# Substitutions in a nanobody against a Hymenobacter thioredoxin domain

The target was a thioredoxin domain-containing protein from Hymenobacter, possibly a single domain of the full protein. Its site combined two helical stretches, several strands and the adjoining loops.

Target sequence: MRILDTHDEVLRRLTHERQKVFAKFTSDNCPTCEQLTKPFIRLSDDPAFENILFVRLNSEENPVAKQMMQEKVAPFFVSYCQGQLLECDTLFTEEEVKNMILRLRHYMPKAS

Starting nanobody (VHH): EVQLVESGGGLVQAGGSLRLSCVASGIDLDLSLMAWYRQPPGNERDWVATIIGKRISYADSVKGRFTVSRDNAKNTLYLQMNSLEPEDTATYYCWDFFRDIWGQGTLVTVSS

Co-folded model of the target and the binder:
């Protein structure tokens, strides 16, 4: 399994250490968060995404993650490239999650 | 060098309004997670609001009274504070999560 369950401060560090990071923010008592658990694991194991670091944070344990999950309707996803936000949104379906990961995979970072 | 500079604080009577500004240099605010925190005299910093992408979240104590906005052309984050109460008295800080950088703060004093 290539998902790192982590915390706010470790996520901060990882966005600087890895070129591409895809983060799932979850909450307890969030049915859509549970529905997307297995799809998220399956997508993280897909060889097509081997250059993306998959990260998961539980909002009950992480103050910044909690801020993003304030409404608890569905998991919040964030994609990062080279320490910068590419996109973020609350997503409800596996197709939406896969499409966001695909956009991250296809994103061409600027040469530094 | 990345810098965050808050301004707009001052003395205001209860029920009044103030607008705080956080001007950023060295980063693009819309490519980061930004937050407002406040530190009441003699107390720890408390979370006020967070903005990432189009997602804005507020602490329960300020919801409905405070509004965050961002002007990307000026690279400036705003906190509009309405219906101020003496309990809102604090030094207000803006914060860049990914770089862990704080501004110097701006003092807001709300009198009875």
């Amino acid at each position: 399994m290539r998902i790192l369950d982590t915390h706010d401060e470790v996520l901060r560090r990882l966005t600087h250490e890895r070129q591409k990071v895809f983060a799932k923010f979850t909450s307890d008592n969030c049915p859509t968060c549970e529905q997307l658990t297995k799809p998220f694991i399956r997508l993280s194991d897909d060889p097509a995404f081997e250059n993306i670091l998959f990260v998961r944070l539980n909002s009950e344990e992480n103050p910044v993650a909690k801020q993003m999950m304030q409404e608890k309707v569905a998991p919040f996803f964030v994609s990062y490239c080279q320490g910068q936000l590419l996109e973020c949104d609350t997503l409800f379906t596996e197709e939406e999650v896969k499409n966001m990961i695909l956009r991250l995979r296809h994103y061409m970072p600027k040469a530094s | 060098e990345v810098q965050l500079v808050e301004s707009g604080g001052g003395l205001v009577q209860a029920g009044g309004s103030l607008r705080l500004s956080c001007v950023a240099s060295g980063i693009d605010l819309d490519l980061s997670l930004m937050a407002w925190y406040r530190q009441p005299p003699g107390n720890e910093r408390d979370w006020v609001a967070t903005i990432i992408g189009k997602r804005i979240s507020y602490a329960d104590s300020v919801k409905g009274r405070f509004t965050v906005s961002r002007d990307n052309a000026k690279n400036t984050l705003y906190l509009q504070m309405n219906s101020l109460e003496p309990e809102d008295t604090a030094t207000y800080y803006c914060w860049d999560f990914f770089r862990d950088i704080w501004g110097q703060g701006t003092l807001v004093t709300v009198s009875s």

All structures, and all gains, losses and neutral effects described here, were computed rather than measured. Residues were numbered sequentially along each chain, not by an antibody scheme. Every substitution was in the nanobody, and each mutant was compared with the parent sequence, meaning the best design up to that point.

In the starting model, CDR1 reached the target strand bearing Gln84 and Leu85. CDR2 covered a hydrophobic patch around target Met68 and Phe76, CDR3 lay against the target helix carrying Arg12, and framework residues hydrogen-bonded to target Gln67.

## Contacts across the three loops

The double mutant Arg55Gln and Phe98Tyr was strongly disfavored by the calculation. In CDR2, Arg55 had rested on target Phe76 and hydrogen-bonded to target Thr90 and the Met68 backbone. In CDR3, Phe98 had lain against target Tyr80, its backbone bonded to target His16. The mutant could not be placed reliably. Glutamine's shorter reach or tyrosine's added hydroxyl might have been responsible.

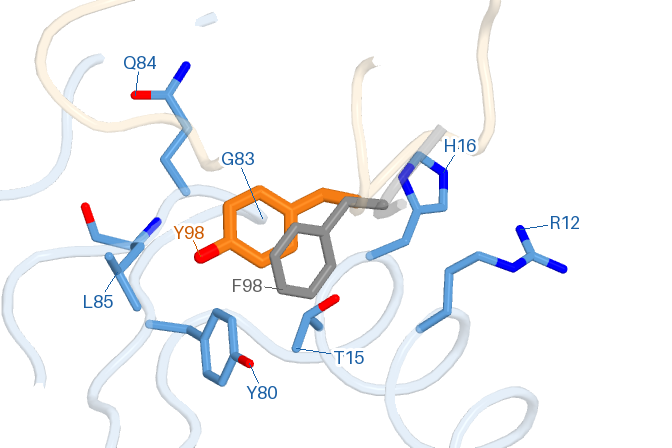
Phe98Tyr near target His16 and Tyr80, with the old side chain in gray, the new one in orange and target residues in blue. Only one of the repeated predictions is pictured each time, with dashes for its possible hydrogen bonds; the text goes by what most predictions agree on, which may be fewer bonds.

Ser32Pro with Ile52Phe ranked far lower, and no dependable complex emerged. Ser32 in CDR1 had only grazed target Leu85, whereas Ile52 in CDR2 had nestled among target Met68, Phe76, Val78, Leu85 and Cys88. A rigid ring may have fitted that space poorly, although proline could equally have distorted CDR1.

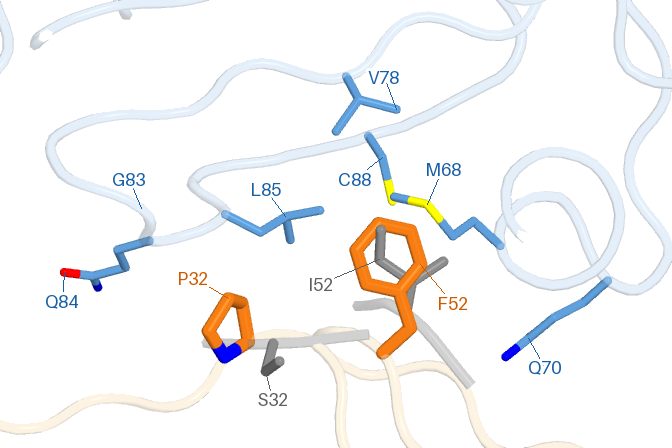
Ile52Phe and Ser32Pro with target Met68, Val78, Leu85 and Cys88.

Leu29Val with Ser57Thr ranked higher and became the parent sequence. Position 29 in CDR1 had no lasting target contact with either side chain. In CDR2, Thr57 kept serine's hydrogen bond to the target Gln67 backbone and its contact with target Gln70, and it also leaned on Gln67, a contact that nanobody Thr50 gave up. Threonine's extra methyl group plausibly improved the fit while preserving the hydroxyl, but a contribution from Val29 could not be excluded.

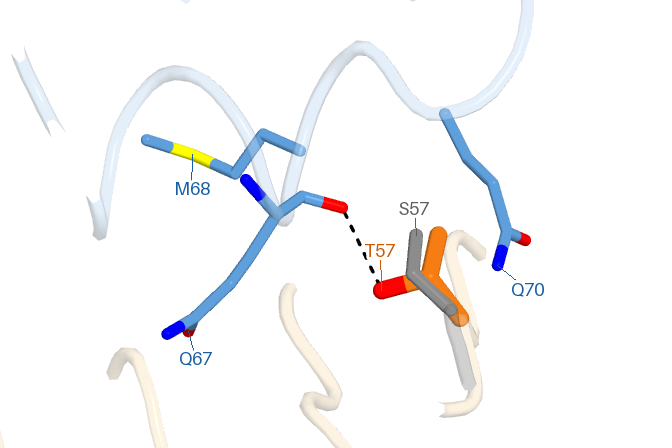
Ser57Thr beside target Gln67, Met68 and Gln70.

## CDR1, from the strand edge to the helix

The Leu31Phe mutant was expected to be a weaker binder. Like leucine, phenylalanine sat against target Gln84 and made a backbone-to-backbone hydrogen bond with target Leu85. The larger ring gained no new partner, and the unchanged contacts did not explain the decline.

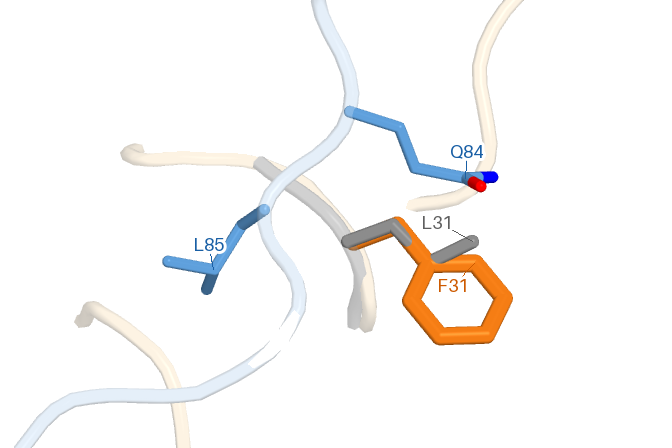
Leu31Phe beside target Gln84 and Leu85.

Asp30Glu ranked about the same as the parent sequence and was not kept. Both acidic residues merely brushed target Leu85, so the extra methylene apparently had little to reach at this margin of the interface.

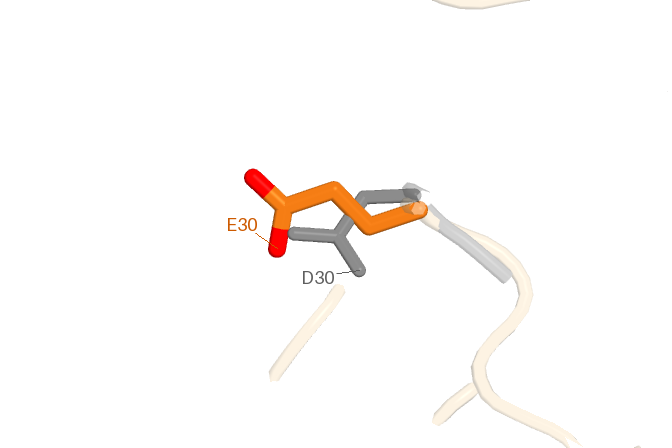
Asp30Glu, with no target residue close enough to be drawn.

The calculation strongly disfavored Leu31Pro. Proline lay against target Leu85, but the contact with target Gln84 and the backbone hydrogen bond to Leu85 both disappeared. Proline has no amide hydrogen to donate and restricts backbone angles, which probably made it a poor partner for the edge of a strand.

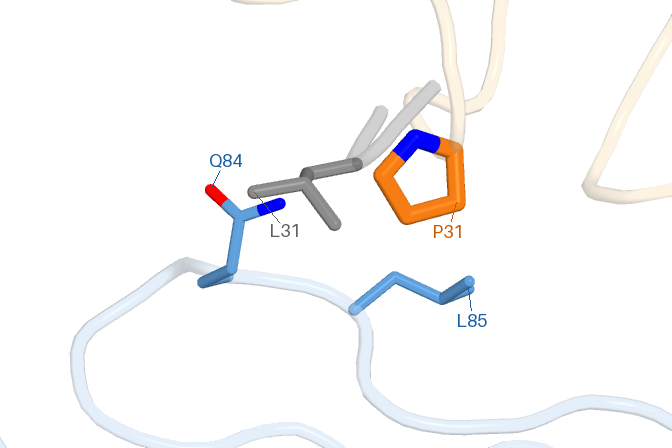
Leu31Pro next to target Gln84 and Leu85.

Leu33Thr also ranked far lower. Leucine had covered Val64 and Met68 on a target helix, and with threonine the model found no convincing arrangement of the two proteins. A shorter, partly polar side chain likely left this hydrophobic surface underfilled.

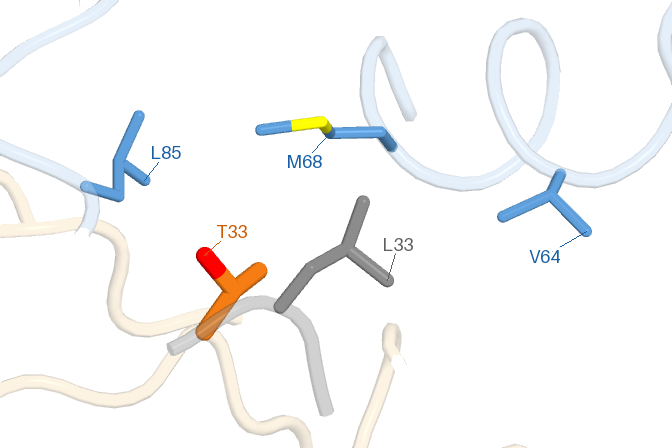
Leu33Thr with target Val64, Met68 and Leu85.

## Charged anchors and the surface around target Met68

Combining Arg55Ile with Asp100Trp gave a mutant expected to be a much weaker binder. Isoleucine could not make the hydrogen bonds that Arg55 had formed with target Met68 and Thr90. Tryptophan could not replace the salt bridge between Asp100 in CDR3 and target Arg12. Either loss might have accounted for the poorly defined complex.

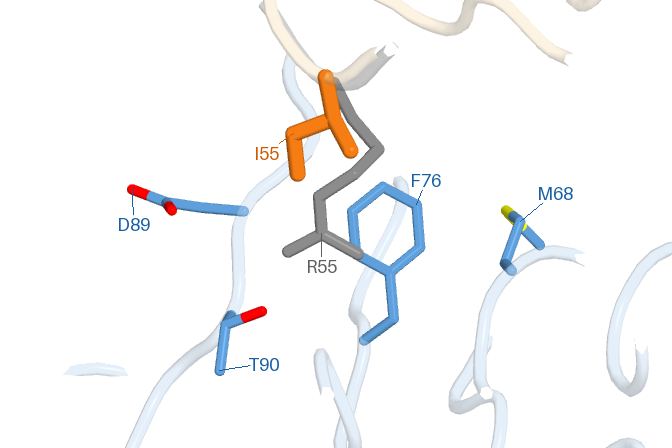
Arg55Ile near target Met68, Phe76, Asp89 and Thr90.

Leu33Trp was favored by the calculation and was carried forward. The indole retained leucine's contacts with target Val64 and Met68 and extended to target Phe25 and Ala65. Its surroundings adjusted: nanobody Thr50 and Arg55 settled against target Met68, and Arg55 also met target Lys72. Meanwhile, nanobody Trp47 and Thr50 lost their hydrogen bonds to target Gln67, and Arg55 lost its bond to the Met68 backbone.

Fuller hydrophobic burial appeared to outweigh those losses. Together with the threonine result, this suggested that position 33 faced a roomy nonpolar recess that leucine had only partly filled.

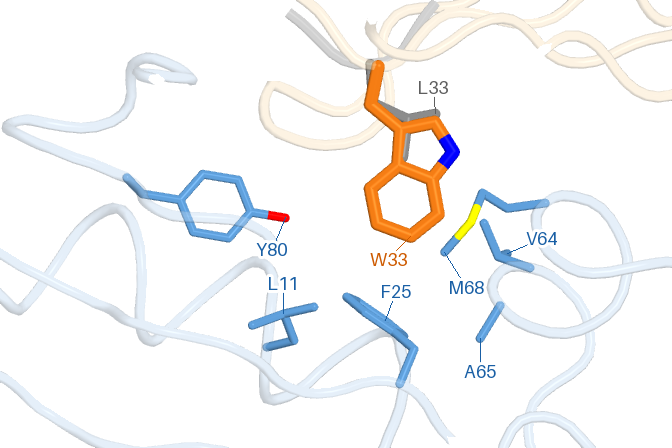
Leu33Trp among target Phe25, Val64, Ala65 and Met68.

## CDR2 and its partners in the other loops

Ile52Val with Asp100Lys ranked far below the new parent sequence, and its position on the target was uncertain. Valine removed a carbon from the side chain that had filled the patch around target Met68, Phe76 and Cys88. Lysine put a positive charge where aspartate had paired with target Arg12. A cavity and charge repulsion were both plausible costs, but they could not be separated.

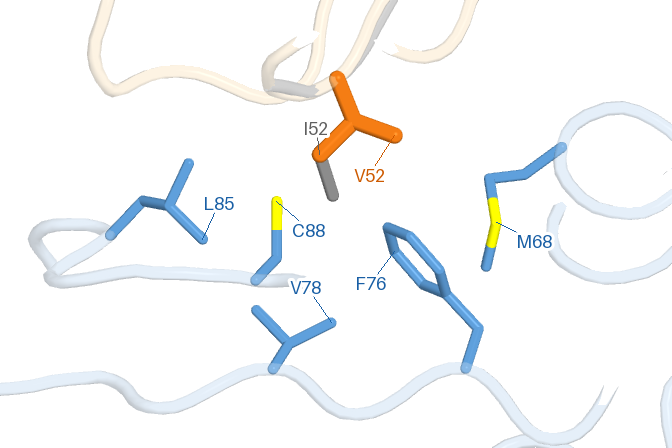
Ile52Val, laid onto the parent's pose, with target Met68, Phe76, Val78, Leu85 and Cys88.

Ile52Thr, paired with the reversion Thr57Ser, was heavily disfavored. Threonine kept isoleucine's branching but brought a hydroxyl to the same nonpolar patch. Serine removed the methyl from a residue that had been touching target Gln70 and Lys72 while bonding to the Gln67 backbone. No reliable complex was obtained. Since the starting design had bound in the model with Ser57, position 52 was the likelier cause.

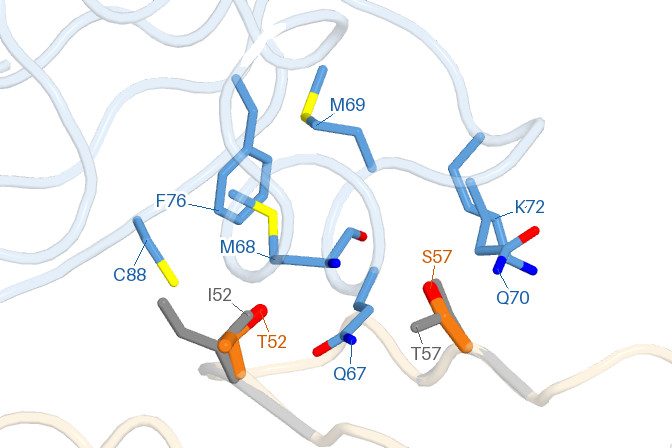
Ile52Thr and Thr57Ser, laid onto the parent's pose, near target Gln67, Met68, Gln70, Lys72 and Phe76.

A much weaker binder was expected from Ser32Phe with Arg55Met. In this parent, Arg55 ran along target Met68, Lys72 and Phe76 and hydrogen-bonded to target Thr90 and the Val73 backbone. Methionine could mimic its aliphatic stem but not its polar tip. Phenylalanine, meanwhile, added considerable bulk where serine had scarcely reached target Leu85. The mutant had no well-defined placement, and neither substitution could be singled out.

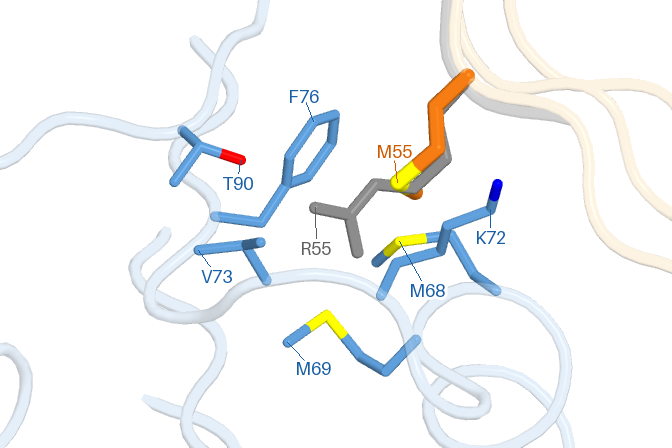
Arg55Met, laid onto the parent's pose, with target Met68, Lys72, Val73, Phe76 and Thr90.

Thr50Ile alone ranked far lower and left the complex unresolved. Thr50 in CDR2 had been pressed against target Met68, so a more hydrophobic residue might have seemed suitable. Its hydrogen bond to target Gln67 was already absent in this parent, so losing that bond was not the explanation. Isoleucine may simply have been too large for the space.

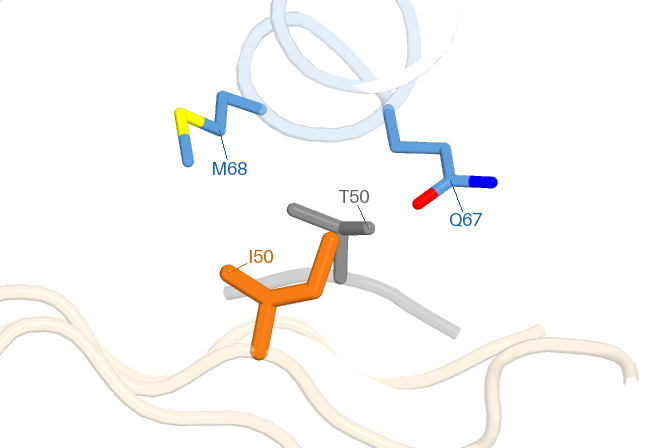
Thr50Ile beside target Gln67 and Met68.

## CDR1 along the target strand

Leu31Ser with Asp100Asn was strongly disfavored by the calculation, which produced no trustworthy placement. In this parent, Leu31 only skimmed target Gln84, Leu85 and Leu86, while Asp100 still formed its salt bridge with target Arg12. Asparagine preserved the shape of aspartate but removed the charge. That was a plausible cause, though shrinking position 31 could also have mattered.

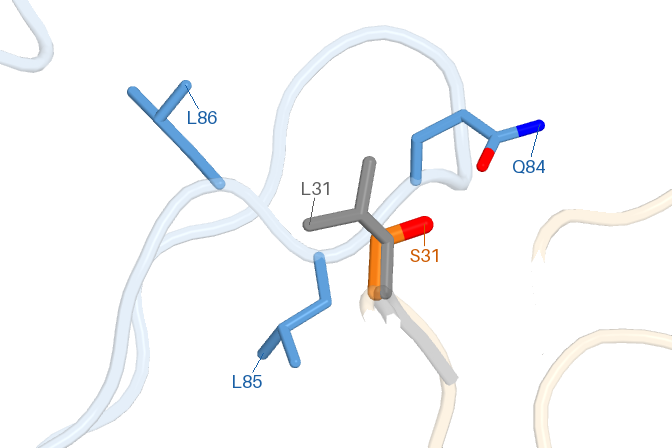
Leu31Ser, laid onto the parent's pose, near target Gln84, Leu85 and Leu86.

On its own, Leu31Gly ranked lower. Glycine made the backbone hydrogen bond with target Leu85, which leucine lacked in this parent, while nanobody Ile52 lost touch with target Val78. The backbone bond was evidently not enough. Leucine's side chain may have helped to hold the loop in shape, which flexible glycine could not do.

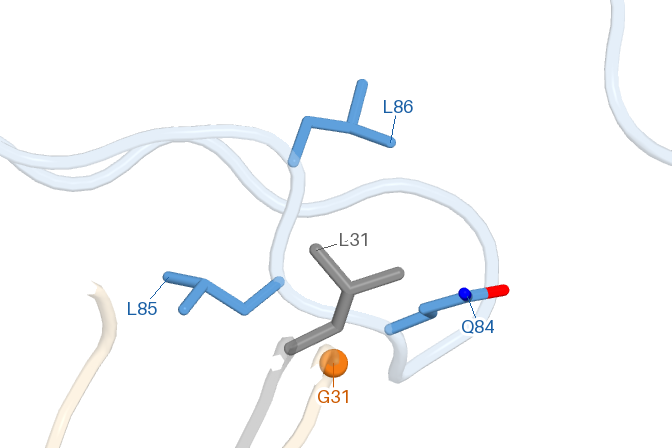
Leu31Gly alongside target Gln84, Leu85 and Leu86.

Asp28Thr with Ser32Thr was expected to be a stronger binder and became the parent sequence. Position 28 stayed clear of the target, and Thr32, like serine, only grazed target Leu85. Nanobody Ile52 lost its contact with target Val78, while Leu31 was again seen against target Gln84 and bonded to the Leu85 backbone. The new side chains' own contacts did not explain the gain. One or both threonines may have steadied CDR1.

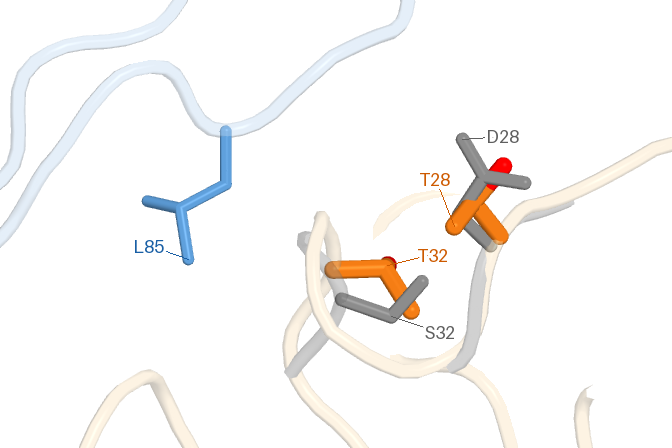
Ser32Thr and Asp28Thr with target Leu85.

Leu31Phe with Ile56Val ranked far lower. Phe31 spread along target Leu85, Leu86, Glu87 and Cys88, giving up the Gln84 contact and the backbone hydrogen bond. In CDR2, Val56 lost isoleucine's faint contact with target Lys72. Nanobody Arg55 gained a contact with target Val73, but Trp33 parted from target Ala65, Thr50 from target Met68, and Ile52 from target Leu85. The ring's new contacts seemed to come at the expense of the central fit, although Val56 may have shared the responsibility.

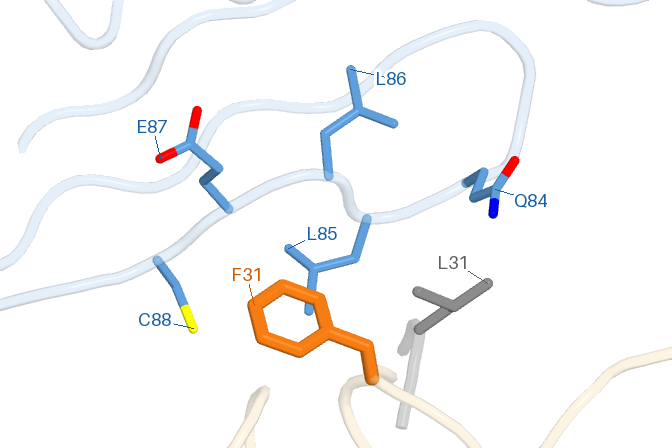
Leu31Phe along the target stretch from Gln84 to Cys88.

## The interface as a whole

The best design carried Asp28Thr, Leu29Val, Ser32Thr, Leu33Trp and Ser57Thr. It ranked far higher than the starting nanobody, and its interface was predicted with confidence.

Final sequence: EVQLVESGGGLVQAGGSLRLSCVASGITVDLTWMAWYRQPPGNERDWVATIIGKRITYADSVKGRFTVSRDNAKNTLYLQMNSLEPEDTATYYCWDFFRDIWGQGTLVTVSS

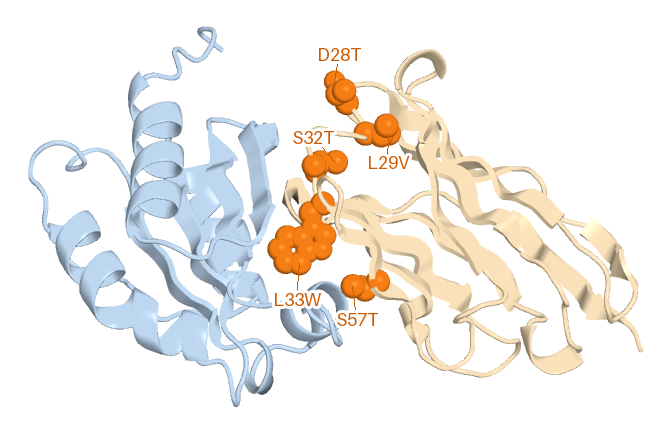
The final complex, with the target in pale blue, the nanobody in pale orange and the side chains that differ from the start as orange spheres.

The predictions favored a hydrophobic center with a different size at each nanobody position. Position 33 did best with a large aromatic residue spanning target Phe25, Val64, Ala65 and Met68, while position 50 preferred small threonine to isoleucine. Isoleucine suited position 52, against target Met68, Phe76, Leu85 and Cys88. Larger, smaller and more polar replacements all ranked far lower there, though each came with another substitution.

Around this center, the favored designs kept Arg55 reaching target Thr90 and the Val73 backbone, and Asp100 paired with target Arg12. That evidence also came only from double mutants. Position 57 carried a small hydroxyl side chain, threonine in the best design, for the target Gln67 backbone. Leucine outranked every alternative at position 31, where the backbone paired with target Leu85.

Other modelled contacts were never tested in isolation. Nanobody Trp95, Phe97 and Phe98 covered target Val64, Leu11 and Tyr80, respectively, and Arg99 bonded to the target Gly83 backbone. In the framework, Tyr37 and Trp47 met target Gln67, and Lys63 formed a salt bridge with target Glu71, which also lay close to the like charge of nanobody Asp60.

The predictions argued against proline, glycine or phenylalanine at position 31, a small polar residue at 33, extra bulk at 50, and probably the removal of the charge at 55 or 100. They favored filling the recess at position 33 and making modest changes at the margins while preserving the polar anchors.